Interviewer: We start from a 67-residue minibinder against a putative restriction endonuclease domain-containing protein from Cyanophyceae.

The target is: MIALSDHSYMTPADYLAWEVQQETRHEYLQGEVYAMAGGTLAHNDITINLISLLKAHLKGTSCKVRASDAQVCIGDRSCYFYPDVVVSCNPQDNRARRFIEFPCVIIEVLSPTTEHYDRGQKFHHYRRLETLRDYLLVSSDRLNVELFHLSDGQKWEFTPYEPDDRVQLASLDFECSIAQIYEDIIFPDPTPTPSIWESSVNAHQDSQSNS

The starting binder is: MKEREYEELEDEALSFLLELGKKAKGKKFYIYFYDDDDDGDDSFIIFHFVDKDGNSYKYRFDLYFDR

A model of the two together, with the target as the first chain:
Amino acid sequence: MIALSDHSYMTPADYLAWEVQQETRHEYLQGEVYAMAGGTLAHNDITINLISLLKAHLKGTSCKVRASDAQVCIGDRSCYFYPDVVVSCNPQDNRARRFIEFPCVIIEVLSPTTEHYDRGQKFHHYRRLETLRDYLLVSSDRLNVELFHLSDGQKWEFTPYEPDDRVQLASLDFECSIAQIYEDIIFPDPTPTPSIWESSVNAHQDSQSNS
Amino acid sequence: MKEREYEELEDEALSFLLELGKKAKGKKFYIYFYDDDDDGDDSFIIFHFVDKDGNSYKYRFDLYFDR
Repeated sequence: MIALSDHSYMTPADYLAWEVQQETRHEYLQGEVYAMAGGTLAHNDITINLISLLKAHLKGTSCKVRASDAQVCIGDRSCYFYPDVVVSCNPQDNRARRFIEFPCVIIEVLSPTTEHYDRGQKFHHYRRLETLRDYLLVSSDRLNVELFHLSDGQKWEFTPYEPDDRVQLASLDFECSIAQIYEDIIFPDPTPTPSIWESSVNAHQDSQSNS
Repeated sequence: MKEREYEELEDEALSFLLELGKKAKGKKFYIYFYDDDDDGDDSFIIFHFVDKDGNSYKYRFDLYFDR
């Protein structure tokens, strides 16, 4: 994510008005905006596989799957994120025009540069969504699928899947194989390990290699 | 170290702990996030492993979020 250096603080209302005029998407976190980096073809194609599977499964139900352009609003408008895939079964979200507030499933398709954030601080914010039950992480540079599932009470169960496993999203009564998620995927070449540490000041990081 | 760099280190540490959990030869383990809705400083993670014989092992990691 790339912070816009000319905007040290932006209110939620100013962000929403500004974002609707932009040609690219920006996530919002507590007054700061972050440009979303483009994904690889593998990232895009995995997202398409997931949406296709979910849309077929959800046909005729009250649940709706959305992707890329759907925003999720968190914490009384303190955060606006664009998850790769989101599912909501809530009637208020089905009537919404701008953003989702009550998702039960969020799926992030990971890149090497976002992986740690998506597992850590981003998931922390997503856990503030009282309706969220399943948070699925799908790597786009290798075969790797991980599920955080909200089980009894306040416990999140972590399941790292093996290639022969089946993913279950219990909140949707949905199941698919790992092979279906990665159907026709050609992974990108490995990113070279950087020899020099890089950091940004005054914002969330630009897309940067690990160091 | 700036606050953002600390957040990045926290994210990397969590990812490392999750990868270490995968090596415990279990497909599942429980993570308890005890986050305070009011930005409390008492957040922690418990890694809970259950082996093939049903024995339970718990490790607590305290997390402090400056909210």

How does it sit?

Designer: Its first helix lies along the target's H116, G120 and Q121. Its first strand pairs with a target strand, binder F29 and I31 making backbone hydrogen bonds to F158 and W156. All structures and outcomes here come from a prediction model, so real binding may differ. Each mutant is compared with the template, the best design so far.

Interviewer: What happens with L14I, K22R, F29Y and F65Y in the binder?

Designer: That mutant ranks far lower and has no reliable docked position. In the template, L14 grazes target R119 and G120, K22 forms a salt bridge with target E146, and F29 rests against target F158. Disturbing any of these could matter.

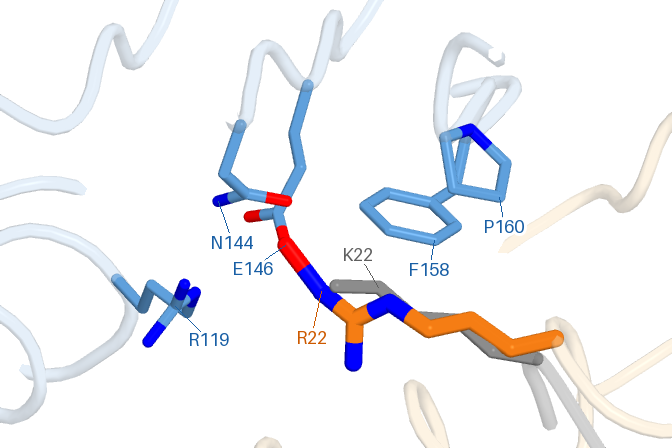
K22R near target R119, N144, E146, F158 and P160, with the old side chain gray, the new one orange and target residues blue. Dashes in these pictures mark polar contacts in a single prediction; a bond that most other predictions lack is treated as absent in the text.

Interviewer: And E5Q, L14N and F65Q?

Designer: They rank lower, again with uncertain placement. Of the original residues, only L14 reaches the target, so I suspect the trade of its hydrocarbon side chain for a polar amide.

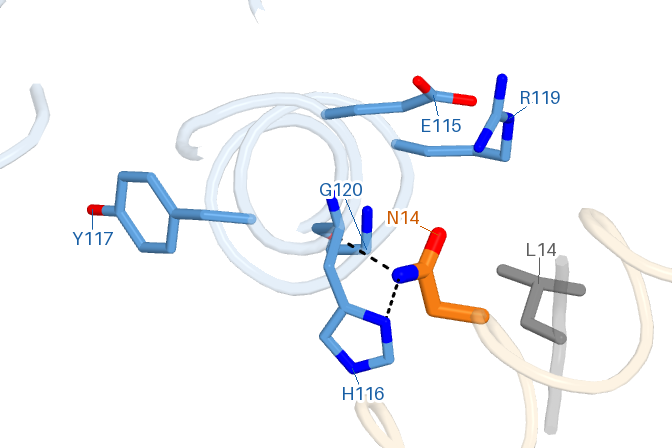
L14N near target H116, R119 and G120.

Interviewer: What about D11E, E12P and K22A?

Designer: The mutant underperforms badly in silico, and the model cannot place it. Template D11 hydrogen-bonds to the backbone of target Q121, and E12 touches target H116. Proline tends to break helices, and alanine cannot keep K22's salt bridge, so there are several plausible causes.

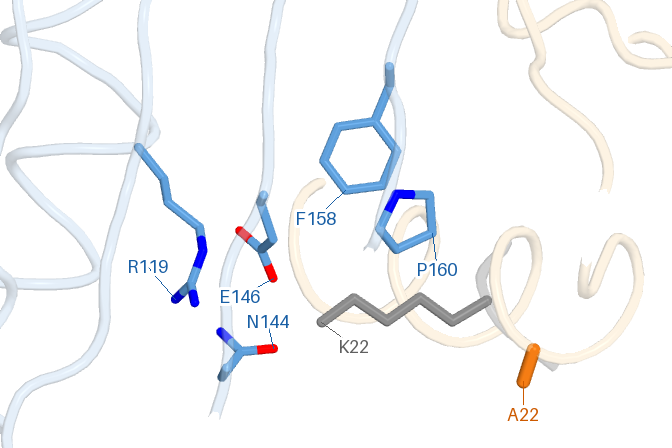
K22A near target E146, F158 and P160.

Interviewer: Suppose D11E comes with E10V.

Designer: The pair is far inferior by the score, with no dependable binding mode. E10 only brushes target Q121, while D11 fits against H116, G120 and Q121. Glutamate may be too long for that spot, though valine could contribute too.

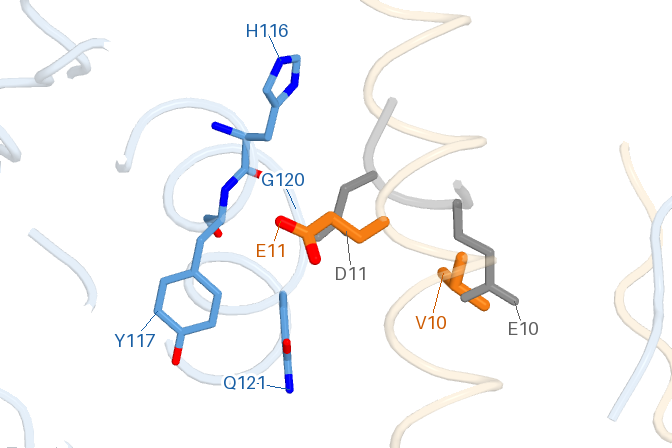
D11E and E10V near target H116, G120 and Q121.

Interviewer: How do S15H and F29I fare?

Designer: They rank higher and give us a new template. S15 simply touches target H116, whereas the larger histidine also hydrogen-bonds to its side chain and backbone. I29 preserves the strand pairing and contact with target F158. The binder shifts, and its E10 gains a hydrogen bond to target H124 and a salt bridge with R127. These polar contacts probably help, though neither mutation is tested alone.

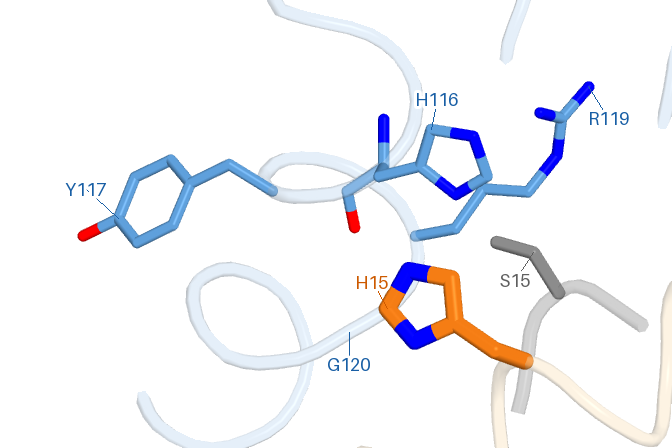
S15H near target H116, Y117, R119 and G120.

Interviewer: What do E7I and E8K do?

Designer: Together they are predicted to be helpful, and both carry forward. E7 lies against target H124, while isoleucine touches both H124 and Q121, perhaps covering that helix surface better without a charge. Position 8 has no lasting contact before or after.

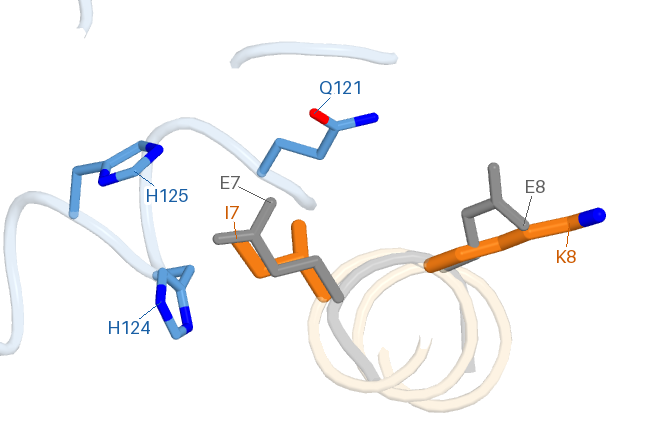
E7I and E8K near target Q121, H124 and H125, with the old binder laid onto the new pose.

Interviewer: Take E3S, F16T, F33E and Y59S.

Designer: This mutant is inferior by the score. F33 lies against target R127 and W156, and glutamate loses both, despite a charge that might seem to suit arginine. Y59's contact with target S209 and E3's faint one with Q30 also go; position 16 touches nothing either way. The binder moves, losing I7's contacts and E10's hydrogen bond to target H124.

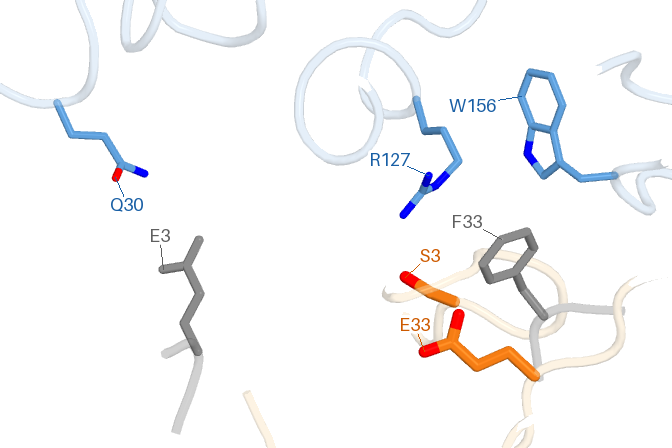
F33E and E3S with target Q30, R127 and W156.

Interviewer: And D11E with I29A, Y32L and F33L?

Designer: It ranks much lower, and its placement is unreliable. The strand mutations shrink side chains that meet target F158, K155, R127 and W156. Every mutant with D11E has also lost its docking, which makes that mutation a suspect, though it never comes alone.

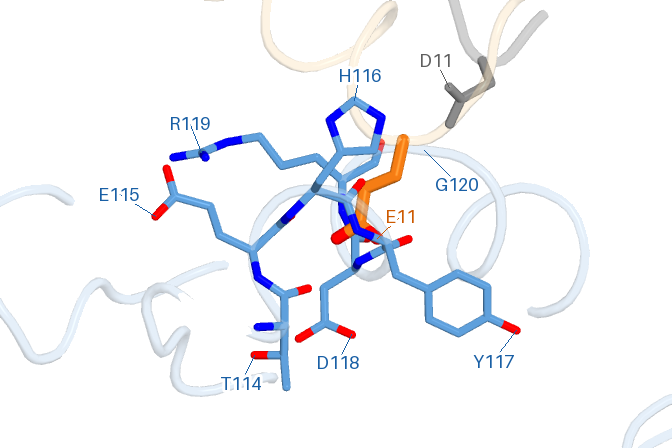
D11E near target H116, R119 and G120, with the mutant laid onto the earlier design's pose.

Interviewer: What about D11S, V50I and F65K?

Designer: The mutant outperforms the template in silico and replaces it. Serine gives up D11's hydrogen bond to the backbone of target Q121 and settles against G120. A small, neutral side chain may suit that close approach, consistent with glutamate's trouble. Positions 50 and 65 stay off the interface, so contacts cannot show their share.

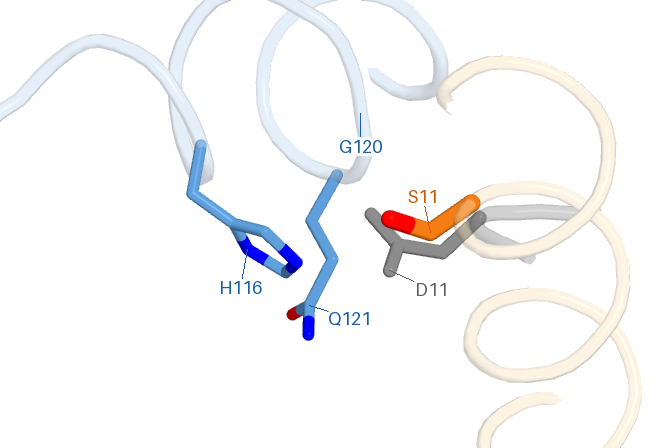
D11S near target H116, G120 and Q121.

Interviewer: How about F16K, L18I, G26A and Y32E?

Designer: The binder is predicted to bind more tightly, so all four stay. L18 touches target R119, but in the shifted complex I18 sits against F148 and F158, aromatic rings suited to a nonpolar side chain. Binder L14 reaches F148 too, and K22 regains its salt bridge with target E146, although L17 loses both rings. Position 32 still touches target K155, while K16 and A26 make no stable contacts. The gain may come from this rearranged packing.

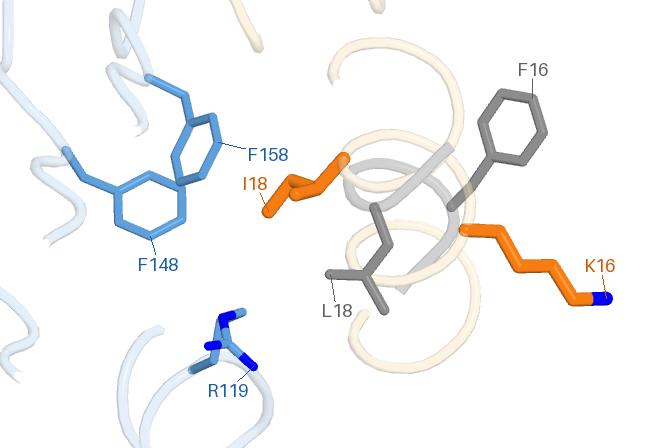
L18I and F16K with target R119, F148 and F158, the old binder laid onto the new pose.

Interviewer: What follows from E10V, I29M and I31V?

Designer: They rank lower, and the template stands. M29 and V31 keep the strand pairing and even add contacts with target P160 and W156, respectively. Valine at 10, however, loses the hydrogen bond to target H124 and the salt bridge with R127, which is the likeliest cost.

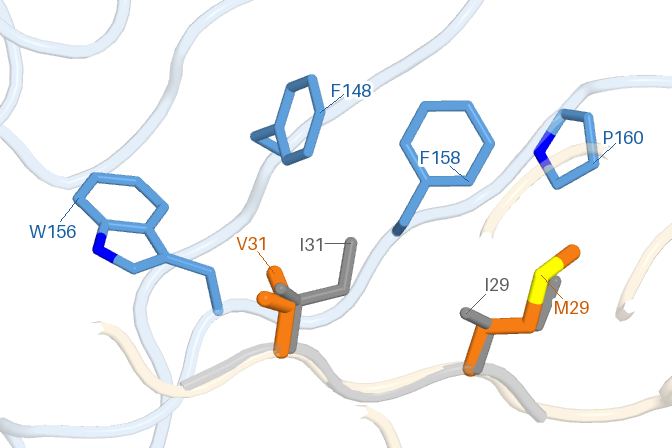
I29M and I31V near target F148, W156, F158 and P160, with the old binder laid onto the new pose.

Interviewer: Consider R4M, E10Q, K28R and F33I.

Designer: That combination is predicted to be very harmful. M4 loses R4's salt bridge with the target's E32. Q10 hydrogen-bonds to target H124 and R127 but lacks the charge for a salt bridge. I33 only skims R127, giving up F33's contacts with target F123 and W156. R28 keeps the salt bridge to target E157, so I suspect the other mutations more.

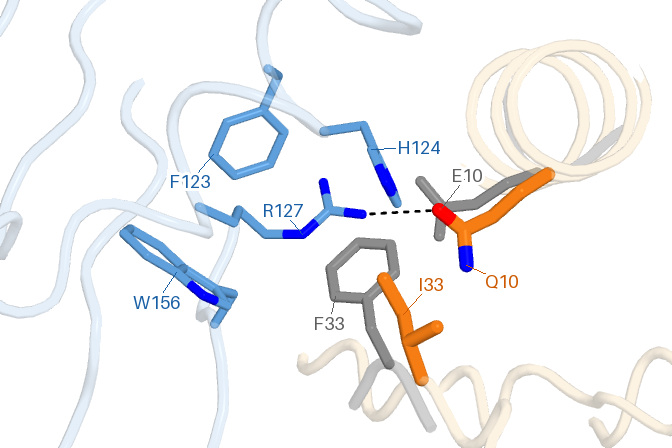
E10Q and F33I near target F123, H124, R127 and W156.

Interviewer: And R4K, K8E, E32Q and D35L in the binder?

Designer: The mutant falls far below the template by the score, with no trustworthy docking. Template R4 pairs with the target's E32, and the binder's own E32 touches target K155; K8 and D35 make only glancing contacts. Lysine may replace arginine poorly, but the contacts don't explain so large a drop.

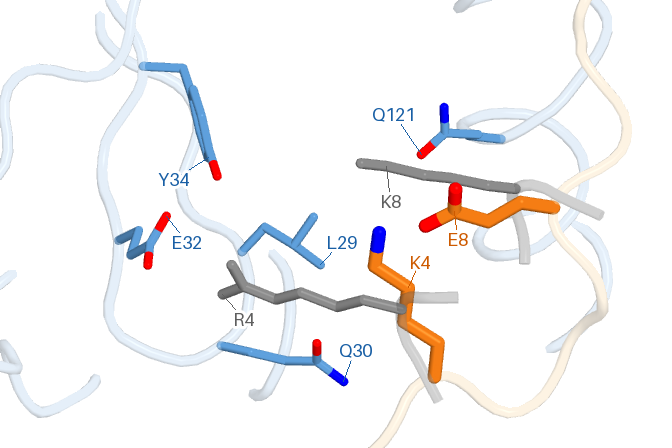
R4K and K8E near target Q30, E32, Y34 and Q121, with the mutant laid onto the earlier design's pose.

Interviewer: What about binder E32N with F33M?

Designer: Binding is predicted to be weaker. N32 still touches target K155, though without a complementary charge. M33 keeps target R127 but loses F123 and W156. Every replacement of F33 has come in a lower-ranking mutant, suggesting that this patch favors an aromatic ring.

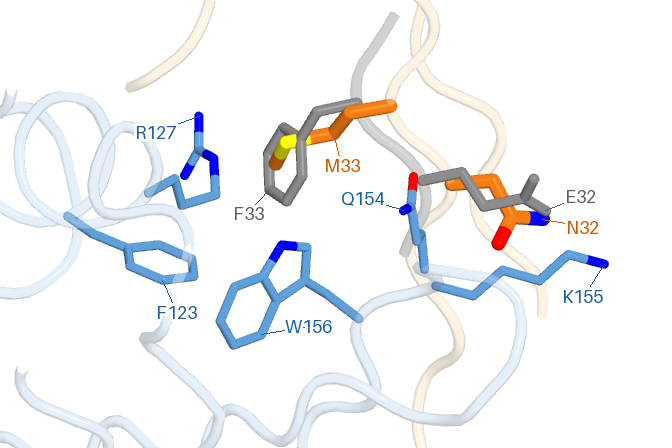
F33M and E32N near target F123, R127, K155 and W156.

Interviewer: How do K22E and I31A compare?

Designer: They underperform by a wide margin in silico. K22's salt bridge with target E146 becomes a pairing of negative charges, and its contacts with F158 and P160 disappear. A31 keeps the backbone hydrogen bond to target W156 but offers less nonpolar bulk. Charge repulsion is the clearest candidate.

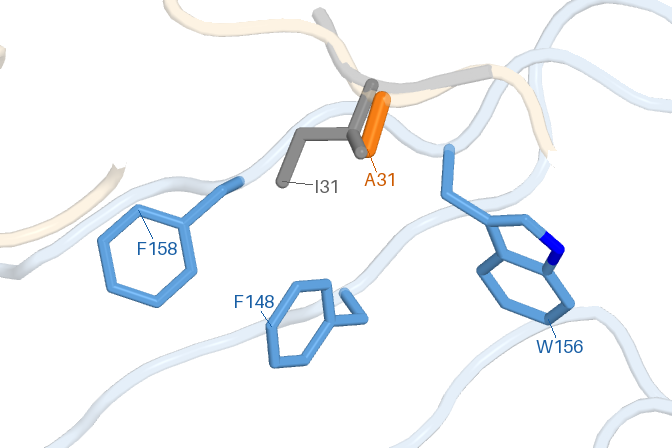
I31A near target F148, W156 and F158.

Interviewer: What about K25G, D35K and G40L?

Designer: This mutant is superior by the score and becomes the template. All three are in loops. Position 35 grazes target H124 before and after, the others make no lasting contact, and binder E3 loses a hydrogen bond to target Q30. The contacts don't account for the gain.

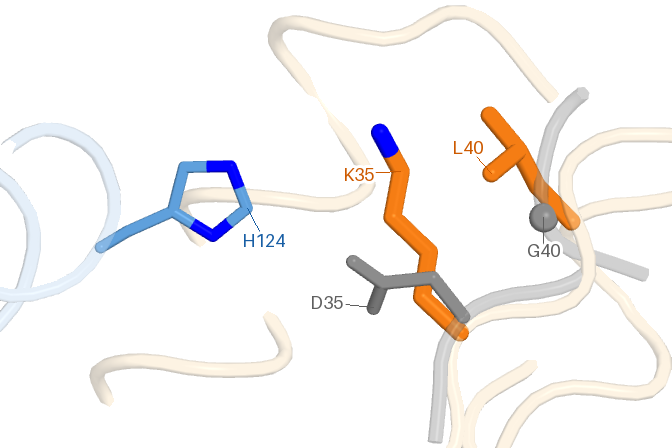
D35K and G40L with target H124.

Interviewer: And E12R with D37E?

Designer: They are predicted to be harmless, ranking about level, so the template stays. R12 gives up E12's hydrogen bond to target H116 and just brushes Q208, while position 37 remains out of contact. The binder's E32 gains a salt bridge with target K155, which may offset the loss.

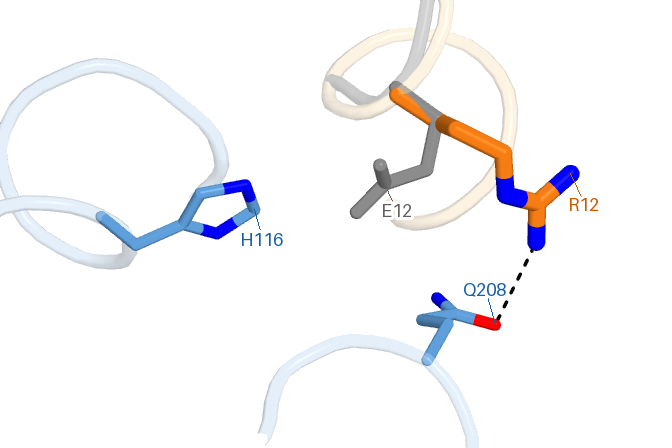
E12R with target H116 and Q208.

Interviewer: Which design comes out best overall?

Designer: The template carrying E7I, E8K, D11S, S15H, F16K, L18I, K25G, G26A, F29I, Y32E, D35K, G40L, V50I and F65K. It ranks far higher than the start, and the model is confident in its interface.

Its sequence is: MKEREYIKLESEALHKLIELGKKAGAKKIYIEFYKDDDDLDDSFIIFHFIDKDGNSYKYRFDLYKDR

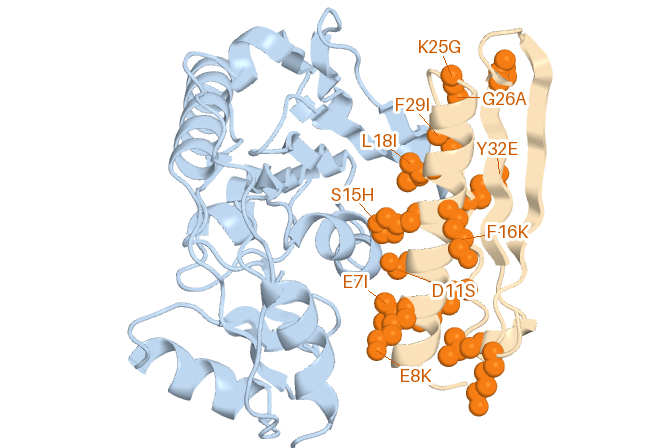
The whole final complex, with the target pale blue, the binder pale orange and side chains that differ from the start as orange spheres.

Interviewer: So what does this target want from a binder?

Designer: The predictions favor a helix and a strand working together. On the binder's helix, they favor nonpolar I7 against target Q121 and H124, small S11 against G120, and hydrogen-bonding H15 at H116. Nonpolar L14 and I18 cover the target's aromatic patch of F123, F148 and F158.

On the binder's strand, I29 and I31 pair through their backbones with target F158 and W156, and aromatic F33 meets F123, R127 and W156. Complementary charges surround this core: binder R4 with target E32, binder E10 with target R127, binder K22 with target E146, and binder K28 with target E157.

As for what to avoid, the predictions disfavor glutamate at binder position 11, losing the acid at 10 or the ring at 33, and replacing L14 or K22, particularly with a negative charge facing target E146. Since the mutations come in groups, each of these preferences is an inference.